Interviewer: The target is Peptidase A2A from Candidatus Dojkabacteria.

Target sequence: MQKYNAFTSKNTKGLVRELITPAFVRSGTNLGLPKEEMKAIRCNAVWDTGATNTVIDEKLAEQLKLKPVTKIPARGVNGDFITNVYWIDILLPNKVEVLSIKVTEGKLRDGTSLLIGMNIITLGDFSVTNADGKTCFSFRTPSCKEIDYVSEWEKRNEKVKAAEDRATIKAKRKQERKAKKKNLRRKKKK

Starting minibinder: NEFFVIVMTPKGPMSFWVEPTEEPDDDDDNLVYATLKYEDDDGEEQEVELMGLVADDENITVV

Here is the predicted structure of the unmutated complex.
Amino acid sequence: MQKYNAFTSKNTKGLVRELITPAFVRSGTNLGLPKEEMKAIRCNAVWDTGATNTVIDEKLAEQLKLKPVTKIPARGVNGDFITNVYWIDILLPNKVEVLSIKVTEGKLRDGTSLLIGMNIITLGDFSVTNADGKTCFSFRTPSCKEIDYVSEWEKRNEKVKAAEDRATIKAKRKQERKAKKKNLRRKKKK
Amino acid sequence: NEFFVIVMTPKGPMSFWVEPTEEPDDDDDNLVYATLKYEDDDGEEQEVELMGLVADDENITVV
């Protein structure tokens, strides 16, 4: 059995508009900073499958006193601009830790300090379900099982058809046995 | 109870399972600590202090 660490976040009161979890962020381990500069700060992280890369809010970057390791072009409403890049560590709720990852600086909405993108999401299995109108968000690492709703439907349909075929064969065989029994009784009459 | 640690490197991610080194912090029952020791791509021994959440939010469950 493959081992993994997972978390599940359930909203028992309904659907959610954002997938948010706590996380801890600190300066990247690869920077080799003194221990006292490696303290993690708790934040709220939004998980966004529409983001290629992970983004740290500028206020959190300032709070951690992060120093840019490079700058890259970014696309905004009014064209390209330059944004900071940092090395950070991200500590997830399920005892999964992503060390020494590059993040870009951005302006995130109030209450959210980290935007977790596909570069982290693809490290595991990511699930959002909304049965009975209640959102259940779950993530596990490492990835260990493919979930394919089409294959699930096809396998179920094959089982139903196979059961119907067996019932048809059984009914036909029962009818044949009855016919043979009836013919045998007719032979015995003479 | 192990941590799963992913170290992002230029040659791609490296992954490790790490045992906790002590019980949750007395100041915060939801924090667990460990130490990762590993050999990097250049053959140098690295040591990293880890801190993780065990259970932090009433709506979040973990394994």

Designer: Every structure and binding outcome here is a computer prediction rather than a measurement.

Interviewer: Can the binder mutant with E2K and V5L out-bind the starting design?

Designer: No, it is predicted to fall far short. The binder's Glu2 forms a salt bridge with target Lys3, and lysine puts positive charge beside positive charge instead. Leu5, on the binder's first strand, keeps target Leu99 and adds Glu97, while binder Asn1 loses its backbone hydrogen bond to target Lys95. Repulsion is a plausible cause, though the mutations come together. Neither is kept.

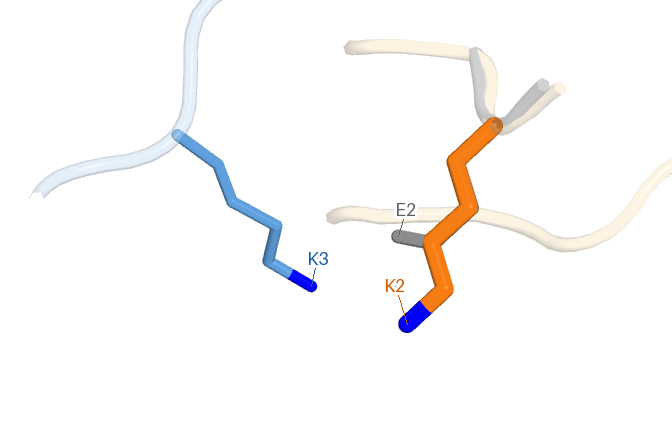
E2K beside target Lys3, with the old side chain gray, the new one orange and the target blue. In every panel, a dashed line is a polar contact in that particular model; the text follows the consensus of the predictions, so the two can differ.

Interviewer: Would F4W with I6Q hurt how this binder sticks to the target?

Designer: Yes, it's predicted to hurt. Both positions keep their backbone hydrogen bonds along the target strand from Lys95 to Leu99, and the tryptophan adds target Val96. Glutamine still lies against target Leu123, but a polar amide may suit that greasy neighbour less than isoleucine does.

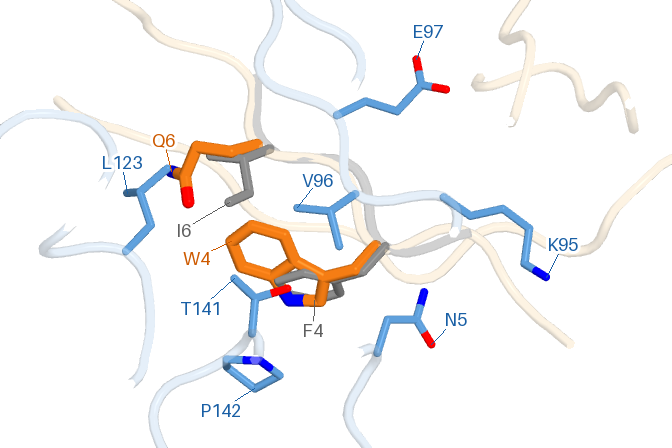
F4W and I6Q with target Val96, Leu123, Thr141 and Pro142.

Interviewer: Is the mutant with E22S and L53F worse at binding than the starting design?

Designer: No, it's predicted to be better, and both mutations carry forward. Binder position 22 has no lasting contact either way. The binder's loop residue Leu53 rests on target Pro22, Phe24 and Pro93. Phenylalanine keeps those, reaches Ala23, Leu91 and Leu92, and gains a backbone hydrogen bond with Lys95. The larger ring probably fills this hydrophobic patch more fully.

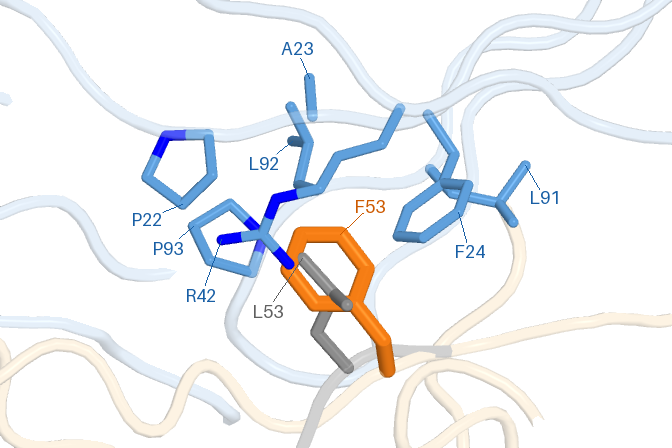
L53F among target Pro22, Phe24, Leu91 and Pro93.

Interviewer: Tell me whether P13A with M51Q binds better or worse than the best design so far.

Designer: Neither; predicted binding looks about equal, so they aren't adopted. Binder Pro13 only grazes target Leu123, so alanine gives up little. Binder Met51 lies against target Arg26 and Ala40, with a backbone hydrogen bond to Glu97. Glutamine swaps these for a hydrogen bond to Arg26, perhaps an even trade.

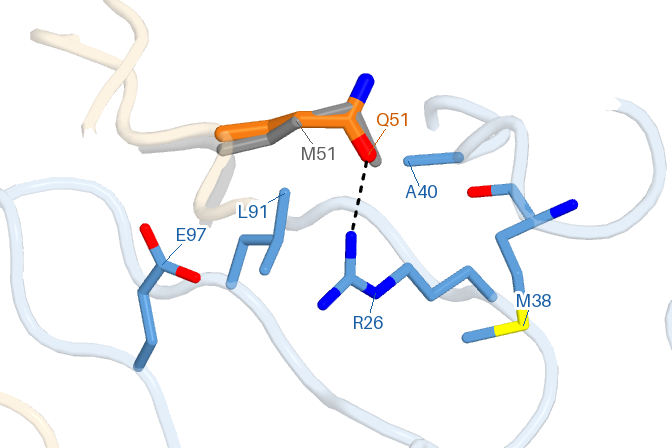
M51Q with target Arg26, Ala40 and Glu97.

Interviewer: Can the mutant with M8Q and L50K out-bind the best design so far?

Designer: No, the prediction puts it far behind. On the binder's first strand, Met8 nestles against target Val98, Ser100 and Ile101, and glutamine loses Val98. Binder Leu50 touches target Glu97, whereas lysine forms salt bridges with Asp89 and Glu97 but sits near the positive Arg26. Lost hydrophobic contact, repulsion or both may outweigh the new bridges.

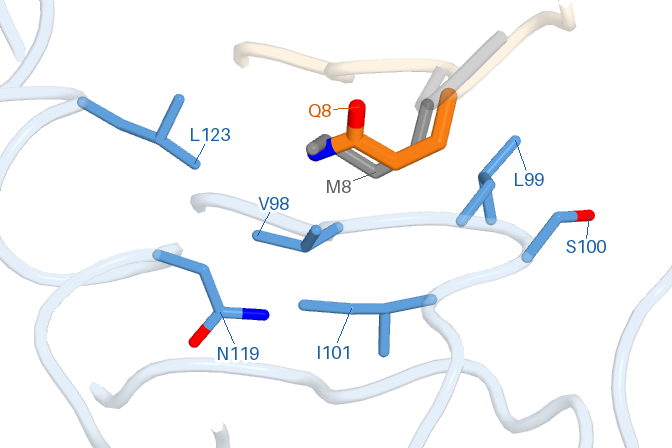
M8Q with target Val98, Ser100 and Ile101.

Interviewer: Would F4P with F53Y hurt binding?

Designer: Yes, it's predicted to hurt badly. Proline has no backbone NH to donate, and at binder position 4 it loses the hydrogen bond with target Lys95, along with contact to Thr141 and Pro142. Binder Tyr53 retains only target Phe24 and Leu91. Both the strand pairing and the hydrophobic patch appear disturbed.

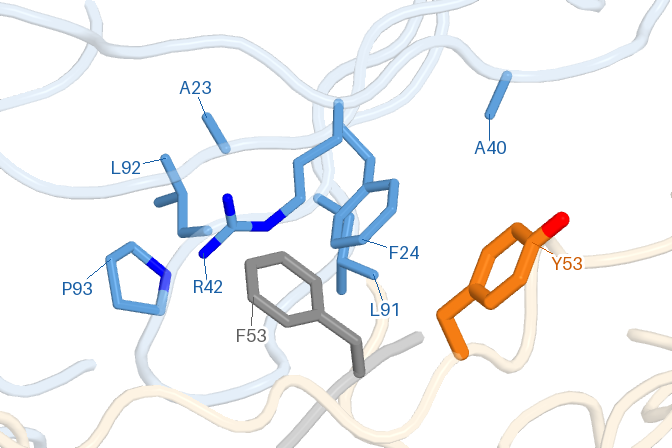
F53Y with target Phe24, Leu91, Leu92 and Pro93.

Interviewer: Is the mutant with M51H and F53I a weaker binder than the best design so far?

Designer: Yes, weaker as modelled. Histidine merely brushes the target surface around Arg26, where methionine sits snugly. Isoleucine holds only target Phe24 and loses the backbone bond to Lys95, and nearby binder Ala55 loses its bond to target Pro93. A short, branched side chain probably cannot span the patch as the ring does.

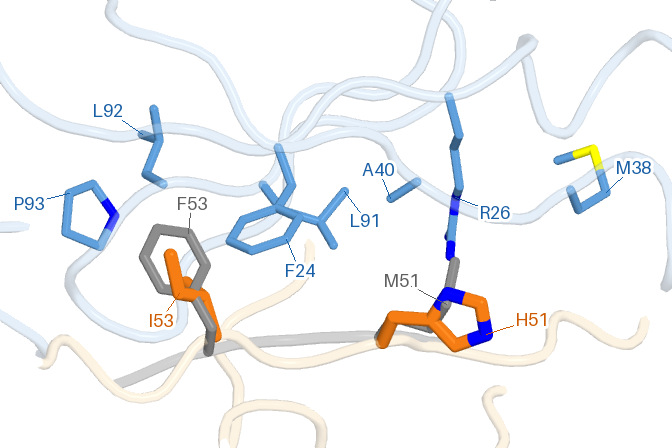
F53I and M51H with target Phe24, Arg26, Ala40 and Leu91.

Interviewer: Tell me whether F3E with M8H leaves binding better or worse.

Designer: Far worse, by prediction. Binder Phe3 ordinarily leans on target Lys95, and binder Met8 on target Val98, Ser100 and Ile101. The mutant cannot be placed reliably, so there are no new contacts to interpret. Making these hydrophobic positions polar may undermine the binder's pairing strand.

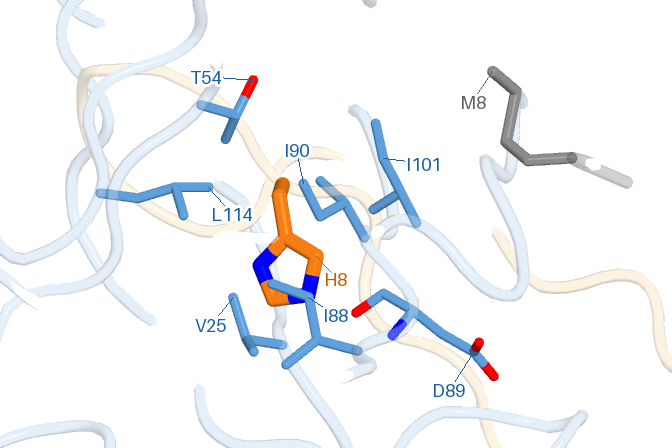
M8H, overlaid on the earlier design's pose, with target Val25, Ile88, Ile90 and Ile101.

Interviewer: Can L50Y with M51R out-bind the best design so far?

Designer: No, it's expected to fall short. Tyrosine rests on target Glu97 just as leucine does. Arginine loses methionine's hold on target Ala40 and Glu97 and only skims Arg26 and Leu91. A positive side chain may be a poor match so near target Arg26.

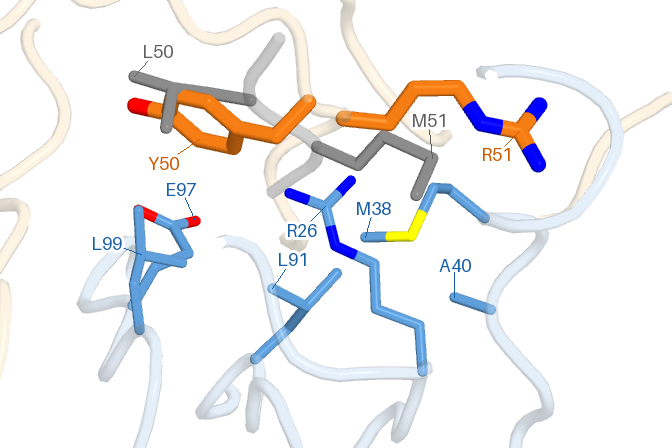
M51R and L50Y with target Arg26, Ala40, Leu91 and Glu97.

Interviewer: Would E2Q with F4Y weaken the binder's grip?

Designer: No, the prediction shows no real effect, and they aren't kept. Binder Gln2 replaces the salt bridge to target Lys3 with a hydrogen bond, avoiding the like charge that lysine brings. Binder Tyr4 preserves the strand pairing and the contact with target Thr141 and Pro142, and adds Val96. Both seem to be tolerable substitutes.

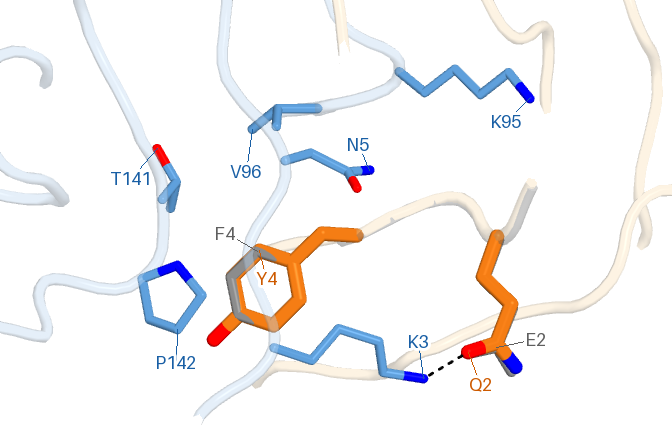
F4Y and E2Q with target Lys3, Val96, Thr141 and Pro142.

Interviewer: Is the mutant with L50N and A55K worse at binding than the best design so far?

Designer: Yes, it's computed to be worse. Asparagine adds a hydrogen bond to target Glu97. But the binder's loop residue Ala55 tucks against target Pro93 and bonds with its backbone, while lysine there finds no stable partner. Binder Phe53 also loses its bond to target Lys95, suggesting that the loop sits less well.

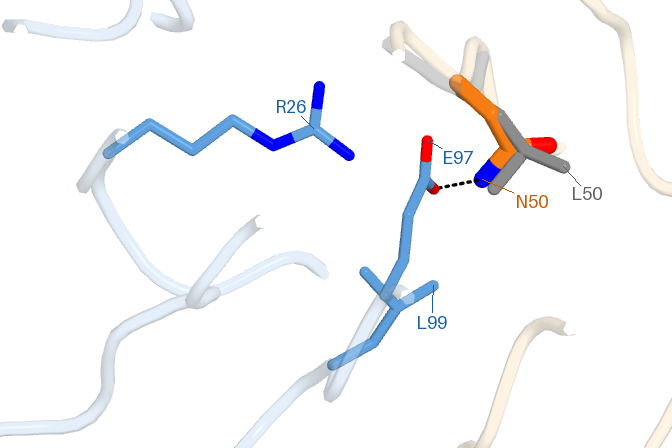
L50N with target Arg26, Glu97 and Leu99.

Interviewer: Tell me whether L50R with F53Y makes binding better or worse.

Designer: Much worse, in the prediction. Arginine gains a salt bridge with target Glu97 but, like lysine, approaches Arg26, and binder Glu49 loses its backbone hydrogen bond to that residue. This time tyrosine covers the same patch as phenylalanine, yet it still lacks the bond to target Lys95. Either repulsion or a hydroxyl in greasy surroundings could be costly.

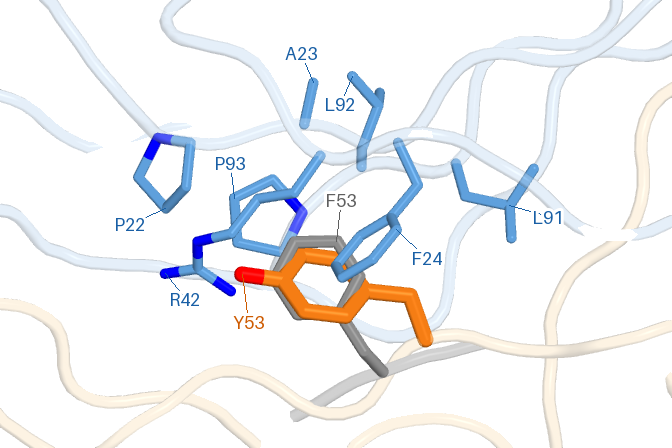
F53Y with target Pro22, Phe24, Leu91 and Pro93.

Interviewer: Can the mutant with F3L and D28E out-bind the best design so far?

Designer: Yes, it's predicted to, and both mutations carry forward. Leucine lies against target Lys95 as phenylalanine does, and binder loop position 28 has no persistent contact before or after. Elsewhere, binder Glu49 loses touch with target Lys35. The contacts don't explain this gain.

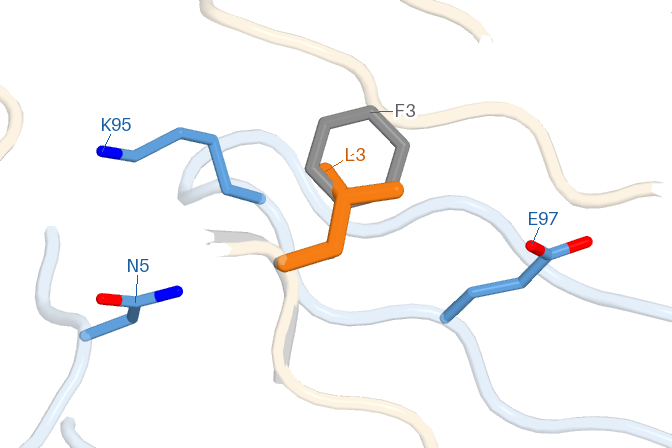
F3L with target Asn5, Lys95 and Glu97.

Interviewer: Would L50E with F53H hurt how that design sticks?

Designer: Yes, it's expected to hurt. Binder Leu50 now rests on target Leu99, and glutamate loses that contact while bringing negative charge near Glu97. Histidine keeps the backbone bond to target Lys95 but lets go of Ala23, Leu91 and Leu92. Repulsion and a smaller, more polar ring may both contribute.

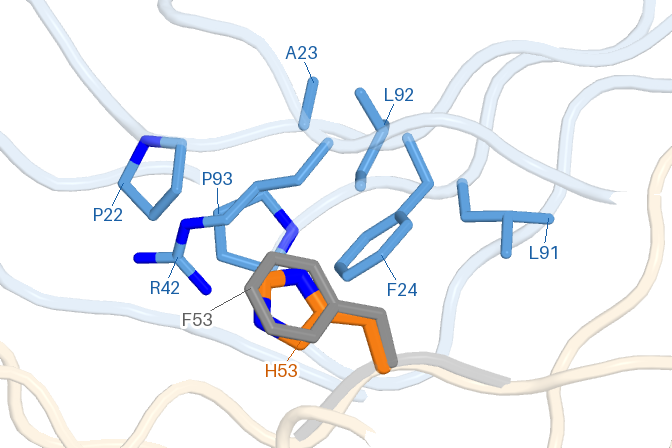
F53H with target Pro22, Ala23, Phe24, Leu91 and Leu92.

Interviewer: Is the mutant with W17I and I60H worse at binding than the best design so far?

Designer: Yes, it's predicted to be worse. Trp17, on the binder's second strand, spreads across target Lys3, Tyr4, Asn5 and Pro142, and isoleucine holds none of them. On the binder's last strand, Ile60 touches target Ser9 and Pro22, while histidine keeps only Ser9. Lost packing at either site could account for it.

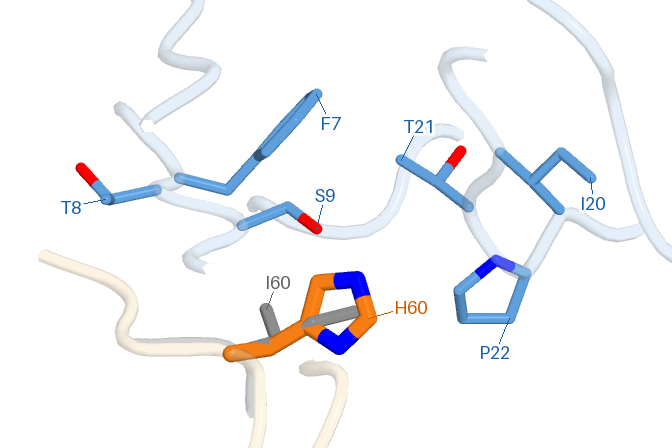
I60H with target Ser9, Thr21 and Pro22.

Interviewer: Tell me whether S15G with L50A leaves binding better or worse.

Designer: Better, as predicted, and both are kept. Binder position 15 has no settled contact as serine or glycine. Alanine gives up leucine's contact with target Leu99 and only lightly meets Arg26 and Glu97, while binder Met8 gains target Leu123. A small, neutral side chain may fit more easily between those opposite charges, though neither mutation appears alone.

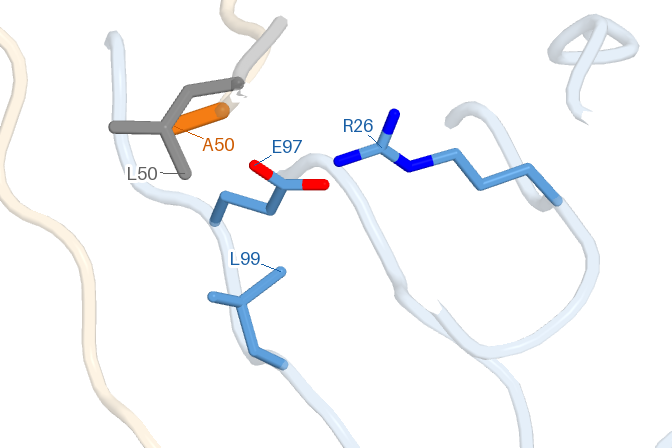
L50A with target Arg26, Glu97 and Leu99.

Interviewer: Which design is best overall?

Designer: The one carrying F3L, S15G, E22S, D28E, L50A and L53F. It is predicted to bind far better than the start, and its interface is modelled with confidence.

Final sequence: NELFVIVMTPKGPMGFWVEPTSEPDDDEDNLVYATLKYEDDDGEEQEVEAMGFVADDENITVV

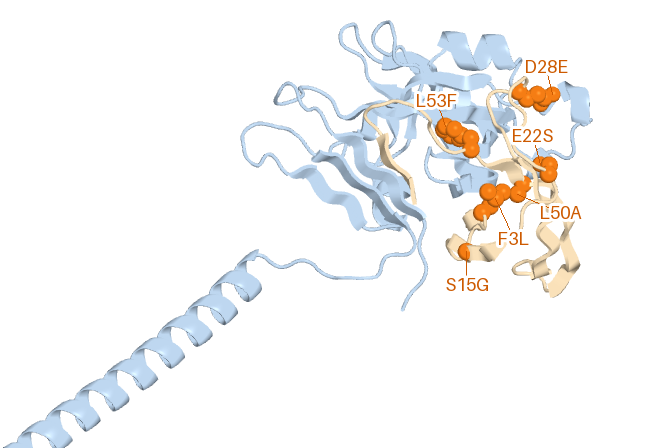
The whole final complex, with the target pale blue, the binder pale orange and side chains that differ from the start as orange spheres.

Interviewer: What does this target want from a binder?

Designer: The predictions favor backbone pairing supported by hydrophobic side chains. Binder positions 4, 6 and 8 pair with target Lys95, Glu97 and Leu99, while binder positions 59, 61 and 63 pair with target Lys10, Thr8 and Ala6.

On the binder, they favor phenylalanine at 53 for the patch around target Phe24 and Leu91, phenylalanine or tyrosine at 4, and keeping the hydrophobic Ile6, Met8, Trp17 and Ile60. Position 2 suits glutamate or glutamine facing target Lys3, and 51 suits methionine or glutamine beside target Arg26. Small alanines are favored at 50 and 55.

Because the mutations come in pairs, each preference is an inference. With that caution, the predictions argue against proline in the binder's first strand, positive charge at 2, 51 or 55, either charge at 50, and polar replacements at 6, 8 or 53.